Student: The target is thioredoxin from an unclassified Sphingomonas: MTTTIQSAGADDFNRLVLSAQGLGLVDFWAPWCGPCRAMAPALEDLAADYAGDCAIIKVDIEAHPDLGKQFNIGSLPTLVLFRDGAEIARVIGNKSRTQLAALLDENL

The starting nanobody, numbered sequentially along its chain, is: EVQLLESGGGLVQPGGSLRLSCAASGRTFSLNAMGWFRQAPGKGREFVATIIWSDGRTYYGDSVKGRFTISRDNSKNTAYLQMNSLRAEDTAVYYCAADEDGYYDPRNPDAYDYWGQGTQVTVSS

A model of the two together, with the target as the first chain:
């Protein structure tokens, strides 16, 4: 096993998300967030299914509170869709694999 | 639907210890976290400690780190707050709180759906 969803922090968020080209879905989460843990398998499935079409990146806002503040993250999970480094959509709360896939498909 | 009963408060000398308990009853199978906040006269509620029910992860307020320890007993649906090295500034009403859904930061009182009636802790100088 050599590939998983990448985690981003203060040191690499710009490179992985803001300066990246194409579609990137950022999952803002925290270890205290039960719904975040429940959604993790759906995100793994999406990472595999949308490889090459959309990067899936996780940000732990406990480890990186400045990123949570920068993007005004209130409740978790919050997923933010970026295209070419610009936010184009945002969904809040636990979402199914199907709901997340629809979001990605609408923006490919 | 969840009811919380705090106990263990009282009067203690500086440097002393107290142990608070918070027993949850009712619909408790979906708890995400339990914790304590405290309120001194004329002040807002201050975060003290919280414990995540599923894995035992703990978070503490800066003013109590190293002195207070939160723990849980899942079989009794009870959280415990061990308060050591007590100081006059720890004097407050301590409120137990419970969070079912886990969408919000457990250090924020708005994350909690259920609240106890409070128990007085007084550290006399």
């Amino acid at each position: 096993m050599t590939t998983t969803i990448q985690s981003a922090g203060a040191d690499d968020f710009n490179r992985l998300v803001l300066s990246a080209q194409g579609l990137g879905l950022v999952d803002f989460w925290a270890p205290w967030c039960g719904p975040c843990r429940a959604m993790a398998p759906a995100l793994e499935d999406l990472a595999a299914d949308y490889a090459g079409d959309c990067a899936i990146i996780k940000v732990d806002i406990e480890a990186h509170p400045d990123l949570g503040k920068q993007f005004n993250i209130g409740s978790l999970p919050t997923l933010v869709l970026f295209r070419d480094g610009a936010e184009i959509a945002r969904v809040i709360g636990n979402k199914s694999r199907t709901q997340l896939a629809a979001l990605l498909d609408e923006n490919l | 639907e969840v009811q919380l009963l705090e106990s263990g408060g009282g009067l203690v000398q500086p440097g002393g210890s107290l142990r608070l308990s918070c027993a949850a009853s009712g619909r408790t199978f979906s708890l995400n976290a339990m914790g304590w906040f405290r309120q001194a006269p004329g002040k807002g509620r201050e975060f003290v400690a919280t414990i995540i029910w599923s894995d035992g992860r703990t978070y503490y307020g800066d003013s109590v780190k190293g002195r207070f320890t939160i723990s849980r007993d899942n079989s009794k649906n009870t959280a415990y707050l061990q308060m050591n090295s007590l100081r006059a500034e720890d004097t407050a009403v301590y409120y137990c709180a419970a969070d079912e859904d886990g969408y919000y930061d457990p250090r924020n009182p708005d994350a909690y759906d259920y609240w106890g009636q409070g128990t007085q802790v007084t550290v006399s100088s």

Tutor: All structures and binding outcomes here are computed predictions, not assay measurements.

Student: Binder S54 in CDR2 hydrogen-bonds to target R37. Y103 in CDR3 rests against target P35 and P77 and pairs backbones with L76. Is S54G+Y103H likely to hurt the interaction?

Tutor: No, it is predicted to help, and this becomes the parent sequence. G54 only grazes target R37. H103 keeps the P35 contact and backbone pairing, and adds a hydrogen bond to target L76's backbone, which may outweigh the lost contacts.

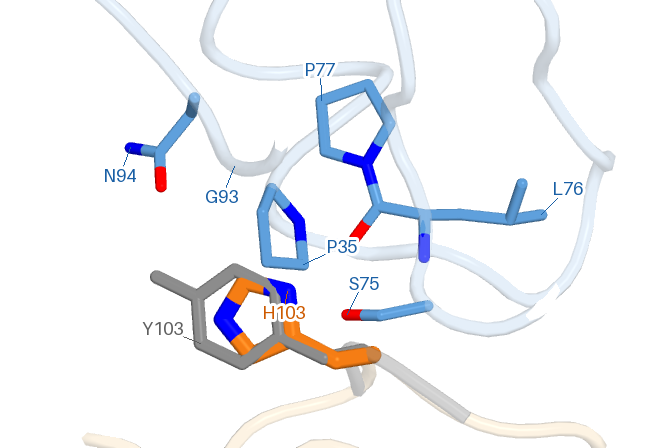
Y103H is shown with the old side chain gray, the new one orange, and target residues including P35, L76 and P77 blue. In every panel, a dashed line is a polar contact in that particular model; a bond that most other predictions lack is treated as absent in the text.

Student: Binder G54 grazes target R37, and Y59 leans on target W32. Does G54M+Y59V improve recognition?

Tutor: No, predicted recognition worsens sharply, with no reliable binding arrangement. Valine may be too short to replace the ring against W32.

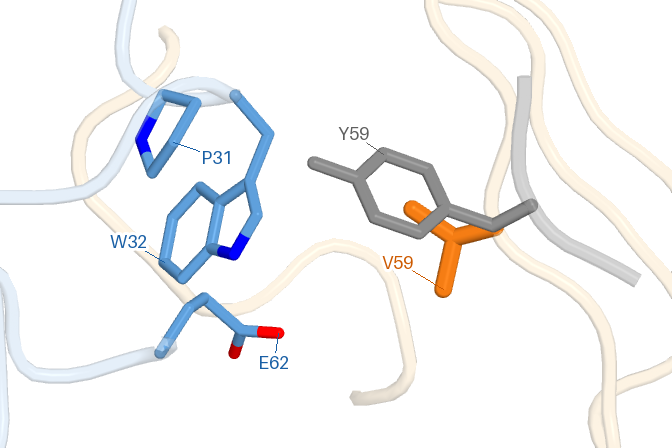
Y59V is shown near target P31, W32 and E62.

Student: Binder G102 skims target W32 through P35, while H103 contacts target P35 and L76. Your verdict on G102V+H103M: tighter, looser or the same?

Tutor: Much looser, as modelled. V102 meets target W32, but M103 retains only the backbone pairing, and binder N32 loses its hydrogen bond to target G34. Extra bulk at 102 may displace the loop.

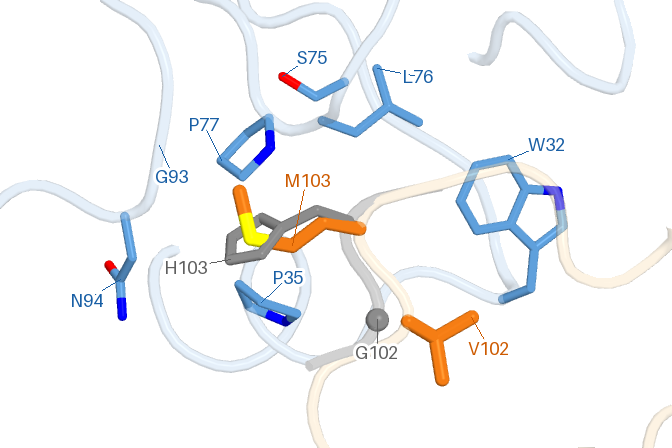
G102V+H103M is shown near target W32, P35 and L76.

Student: Binder I52 and P106 sit against target W32, and D55 brushes target R37. What happens to affinity with I52V+D55Y+P106G?

Tutor: Predicted affinity falls steeply, and the binder's placement is uncertain. Trimming two side chains around W32 probably removes useful packing.

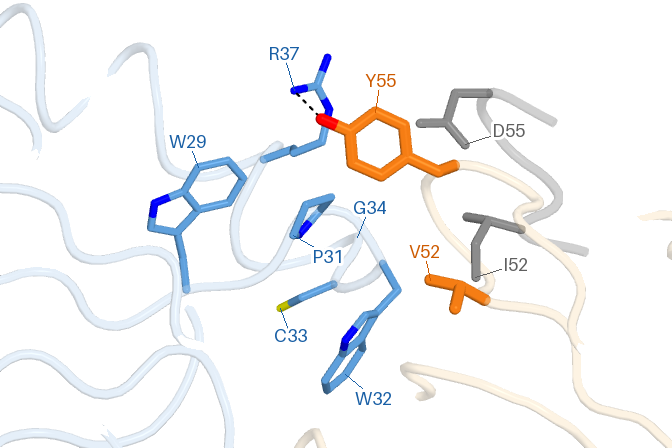
I52V+D55Y is shown near target P31, W32 and R37.

Student: Is I52L+P106K, at those same two contacts with target W32, likely to hurt?

Tutor: Yes, it is expected to hurt badly, and no dependable complex emerges. Leucine branches differently and lysine lacks proline's rigidity, so either could spoil the fit.

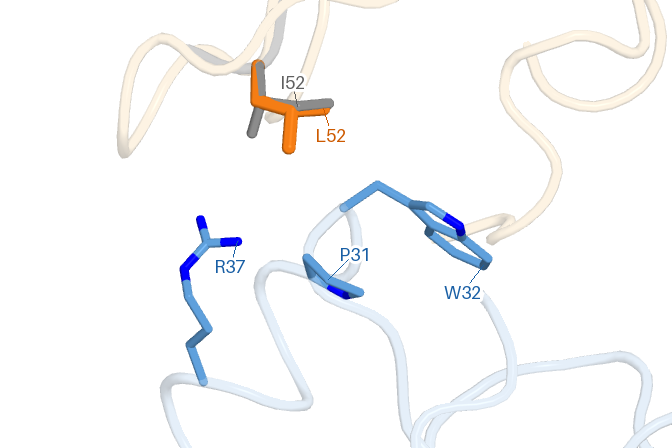
I52L is overlaid on the parent's pose near target P31, W32 and R37.

Student: Binder G54, D101 and G102 lightly touch target R37, P35 and the W32–P35 stretch, respectively. Does G54T+D101N+G102D improve recognition?

Tutor: No, computed recognition is far worse, without a clear docking position. Glycine's light contacts at 102 may mean there is little room for a side chain.

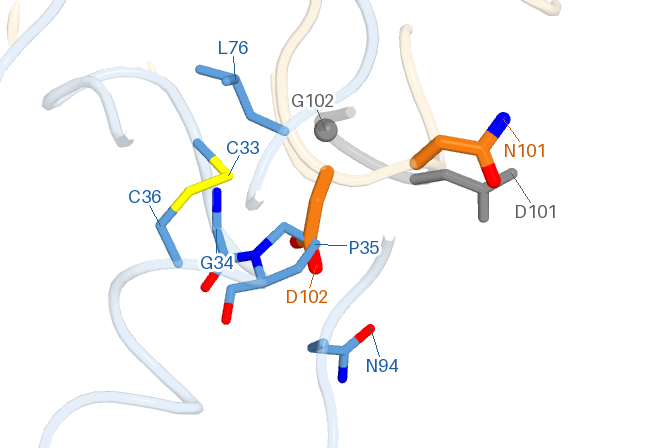
D101N+G102D is overlaid on the parent's pose near target G34, P35 and L76.

Student: Binder D55 brushes target R37, D101 brushes target P35, and Y104 lies against target S75. Your verdict on D55E+D101F+Y104K?

Tutor: Predicted tighter, making this the parent sequence. The new side chains make only glancing contacts, but binder Y59 now presses against target E62 and hydrogen-bonds to it. The benefit may therefore be indirect.

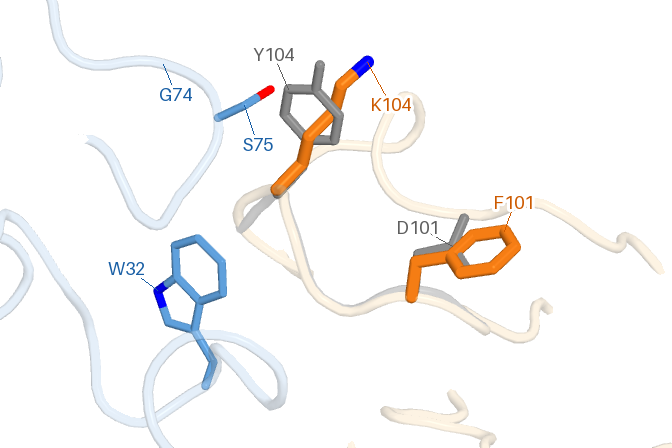
D101F+Y104K is shown with target W32, G74 and S75.

Student: Binder I52 and P106 contact target W32, and R57 rests on target P31. What happens to affinity with I52W+R57M+P106Y?

Tutor: Modelled affinity drops greatly, leaving no trustworthy pose. Two added aromatic side chains may overcrowd W32.

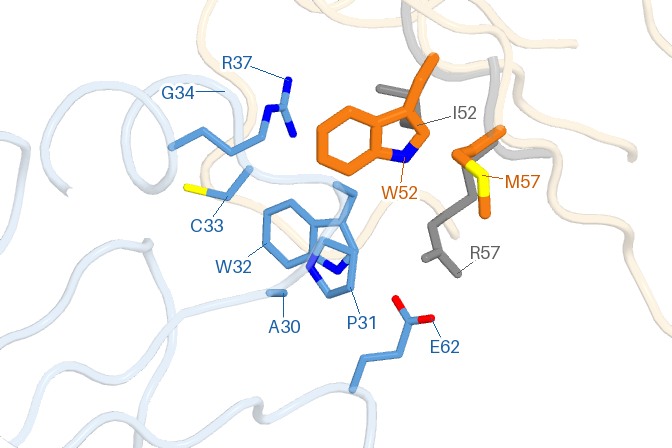
I52W+R57M is overlaid on the parent's pose near target P31, W32 and R37.

Student: Binder K104 grazes target W32 and S75, while D105 lies against that tryptophan. Is K104R+D105M likely to hurt?

Tutor: Yes, severely, in the prediction. M105 still meets W32 and R104 grazes it, but binder R107 loses its salt bridge to target E62. Perhaps D105 helps position that arginine.

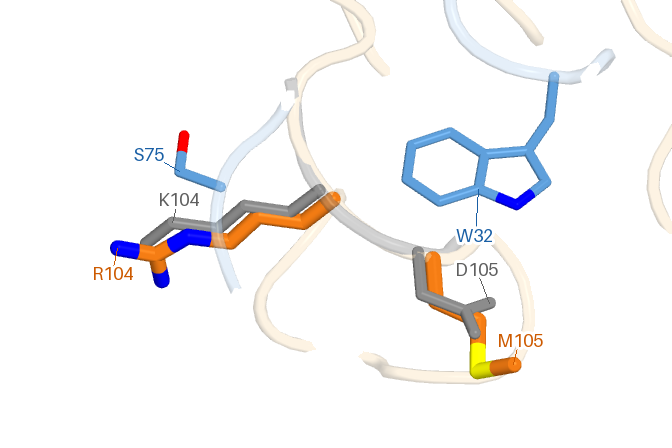
K104R+D105M is shown near target W32 and S75.

Student: Binder N32 in CDR1 hydrogen-bonds to the backbone of target W32 and G34. Y59 contacts target W32 and E62. Does N32Y+Y59V improve recognition?

Tutor: No, predicted recognition deteriorates greatly, with no convincing placement. Valine cannot supply Y59's hydrogen bond, and tyrosine may be too large at 32.

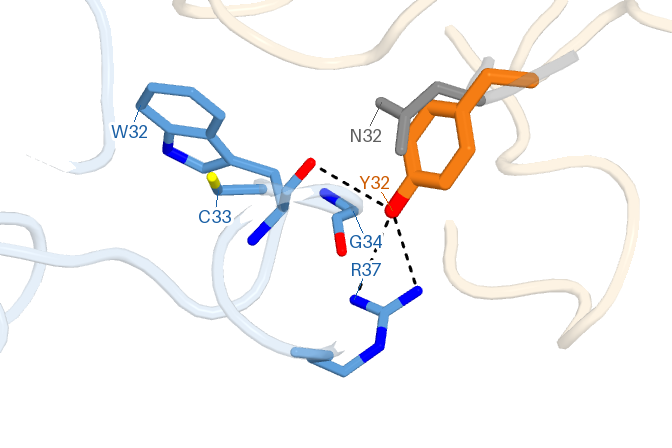
N32Y is shown near target W32, G34 and R37.

Student: Binder I52 and D105 contact target W32, and G102 skims target W32 through P35. Your verdict on I52S+G102R+D105N?

Tutor: Far looser is the prediction, and the geometry is unresolved. Serine probably sacrifices hydrophobic packing, while arginine may not fit at 102.

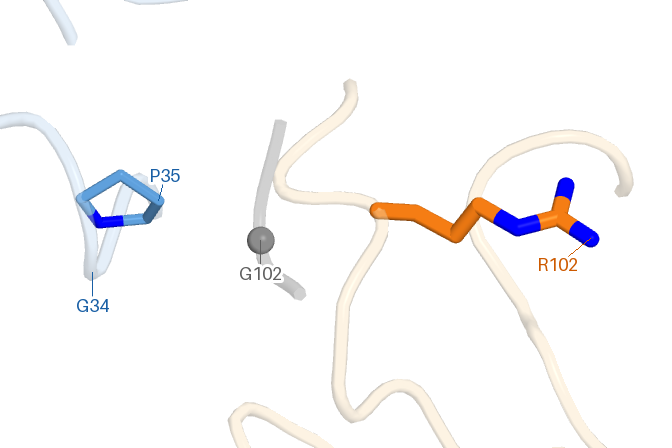
G102R is overlaid on the parent's pose near target G34 and P35.

Student: Binder Y59 contacts target W32 and E62, while F101 and G102 both brush target P35. What happens to affinity with Y59F+F101T+G102E?

Tutor: Expected affinity falls sharply, without a reliable complex. Losing the hydroxyl that can bond to E62 could contribute, as could crowding at 102.

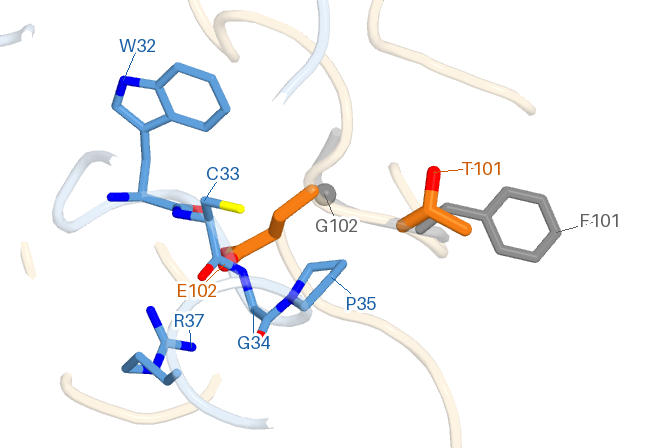
F101T+G102E is overlaid on the parent's pose near target W32, G34 and P35.

Student: Binder D105 and P106 rest on target W32, which G102 skims. Is G102D+D105S+P106Y likely to hurt?

Tutor: Yes, heavy damage is predicted, with no settled arrangement. Replacing both glycine and proline may reshape CDR3.

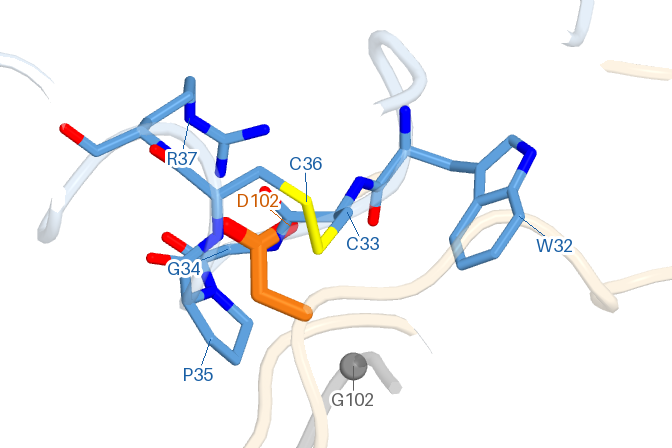
G102D is overlaid on the parent's pose near target W32 through R37.

Student: Binder N32 bonds to the backbone of target W32 and G34, while G54 and N108 have no steady target contact. Does N32Q+G54D+N108E improve recognition?

Tutor: Yes, predicted recognition improves, and this becomes the parent sequence. Q32 only grazes target G34 and P35, and E108 makes no lasting contact. D54 forms a salt bridge with target R37, as does binder E55. That charge pairing plausibly explains the gain, though no design isolates it.

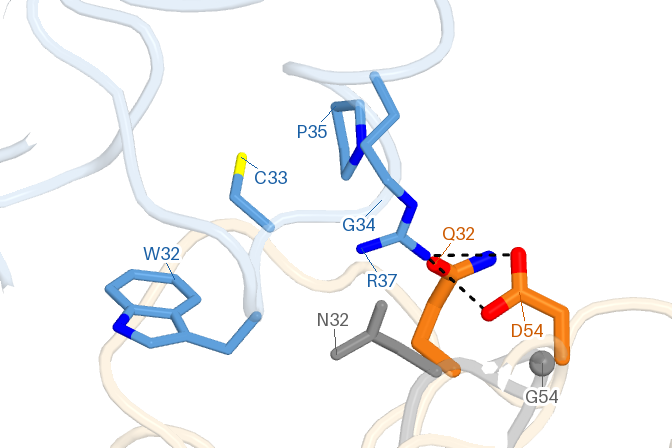
N32Q+G54D is shown near target G34, P35 and R37.

Student: Binder Q32 and G102 lightly touch target G34 and P35, and E55 packs and pairs with target R37. Your verdict on Q32N+E55D+G102P?

Tutor: Much looser, by computation. D55 keeps the salt bridge and P102 meets target S75. Despite some other new contacts, binder Y59 loses target E62, H103 loses its extra bond to target L76, and R57 approaches the like-charged target R37. Proline may shift how the binder sits.

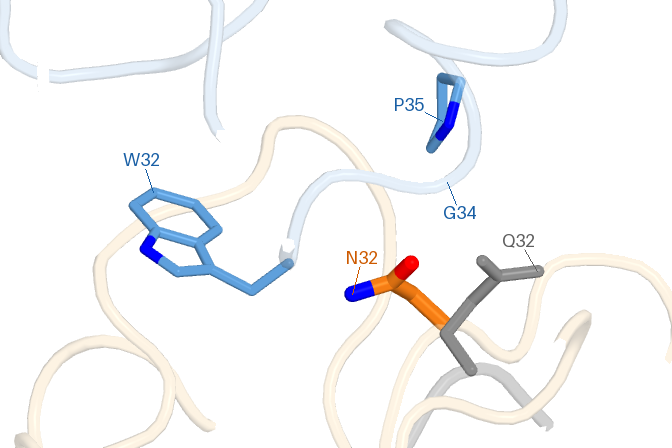
Q32N is shown near target W32, G34 and P35.

Student: Binder I52 and Y59 contact target W32, while Y59 and R107 bond to target E62. What happens to affinity with I52Y+Y59R+R107K?

Tutor: Predicted affinity plunges, and no placement is dependable. These mutations probably disturb the W32 packing and the E62 bonds together.

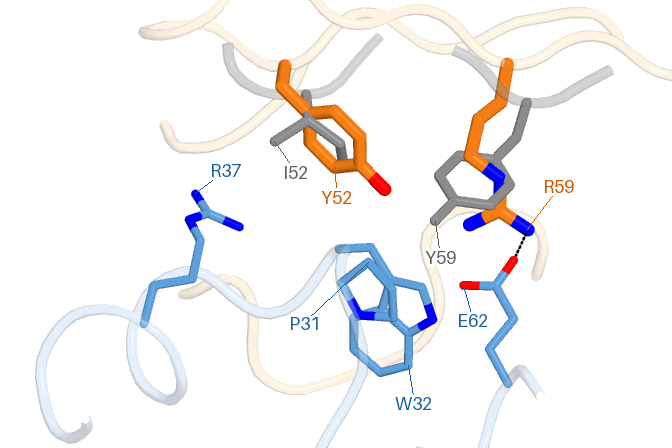
I52Y+Y59R is shown near target W32, R37 and E62.

Student: Which design is best overall?

Tutor: The one carrying N32Q+S54D+D55E+D101F+Y103H+Y104K+N108E. It is predicted to bind far better than the start, with a confidently modelled interface: EVQLLESGGGLVQPGGSLRLSCAASGRTFSLQAMGWFRQAPGKGREFVATIIWDEGRTYYGDSVKGRFTISRDNSKNTAYLQMNSLRAEDTAVYYCAADEFGHKDPREPDAYDYWGQGTQVTVSS

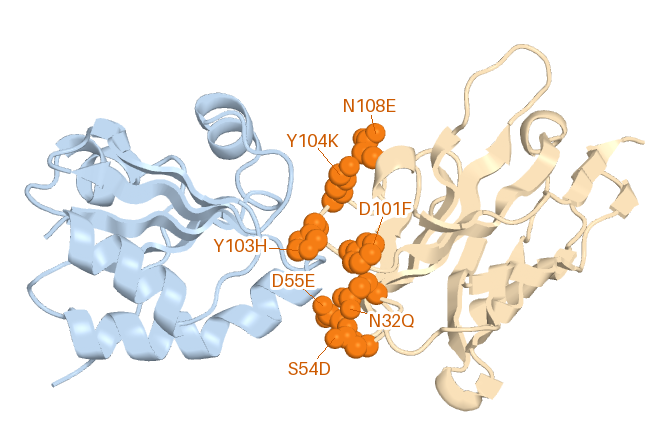
The final complex shows the target pale blue, the binder pale orange, and side chains that differ from the start as orange spheres.

Student: What does this target want from a binder?

Tutor: The predictions favor snug packing around target W32 from hydrophobic I52, aromatic Y59, short D105 and rigid P106. They favor acidic residues at binder 54 and 55 facing target R37, a hydrogen-bonding Y59 and positive R107 facing target E62, and histidine at 103 against target P35 and the L76 backbone.

They also favor keeping glycine at binder 102, and avoiding both trimming and enlarging the side chains around target W32. Every design altering those positions fares far worse, although each carries several mutations, so individual blame remains an inference.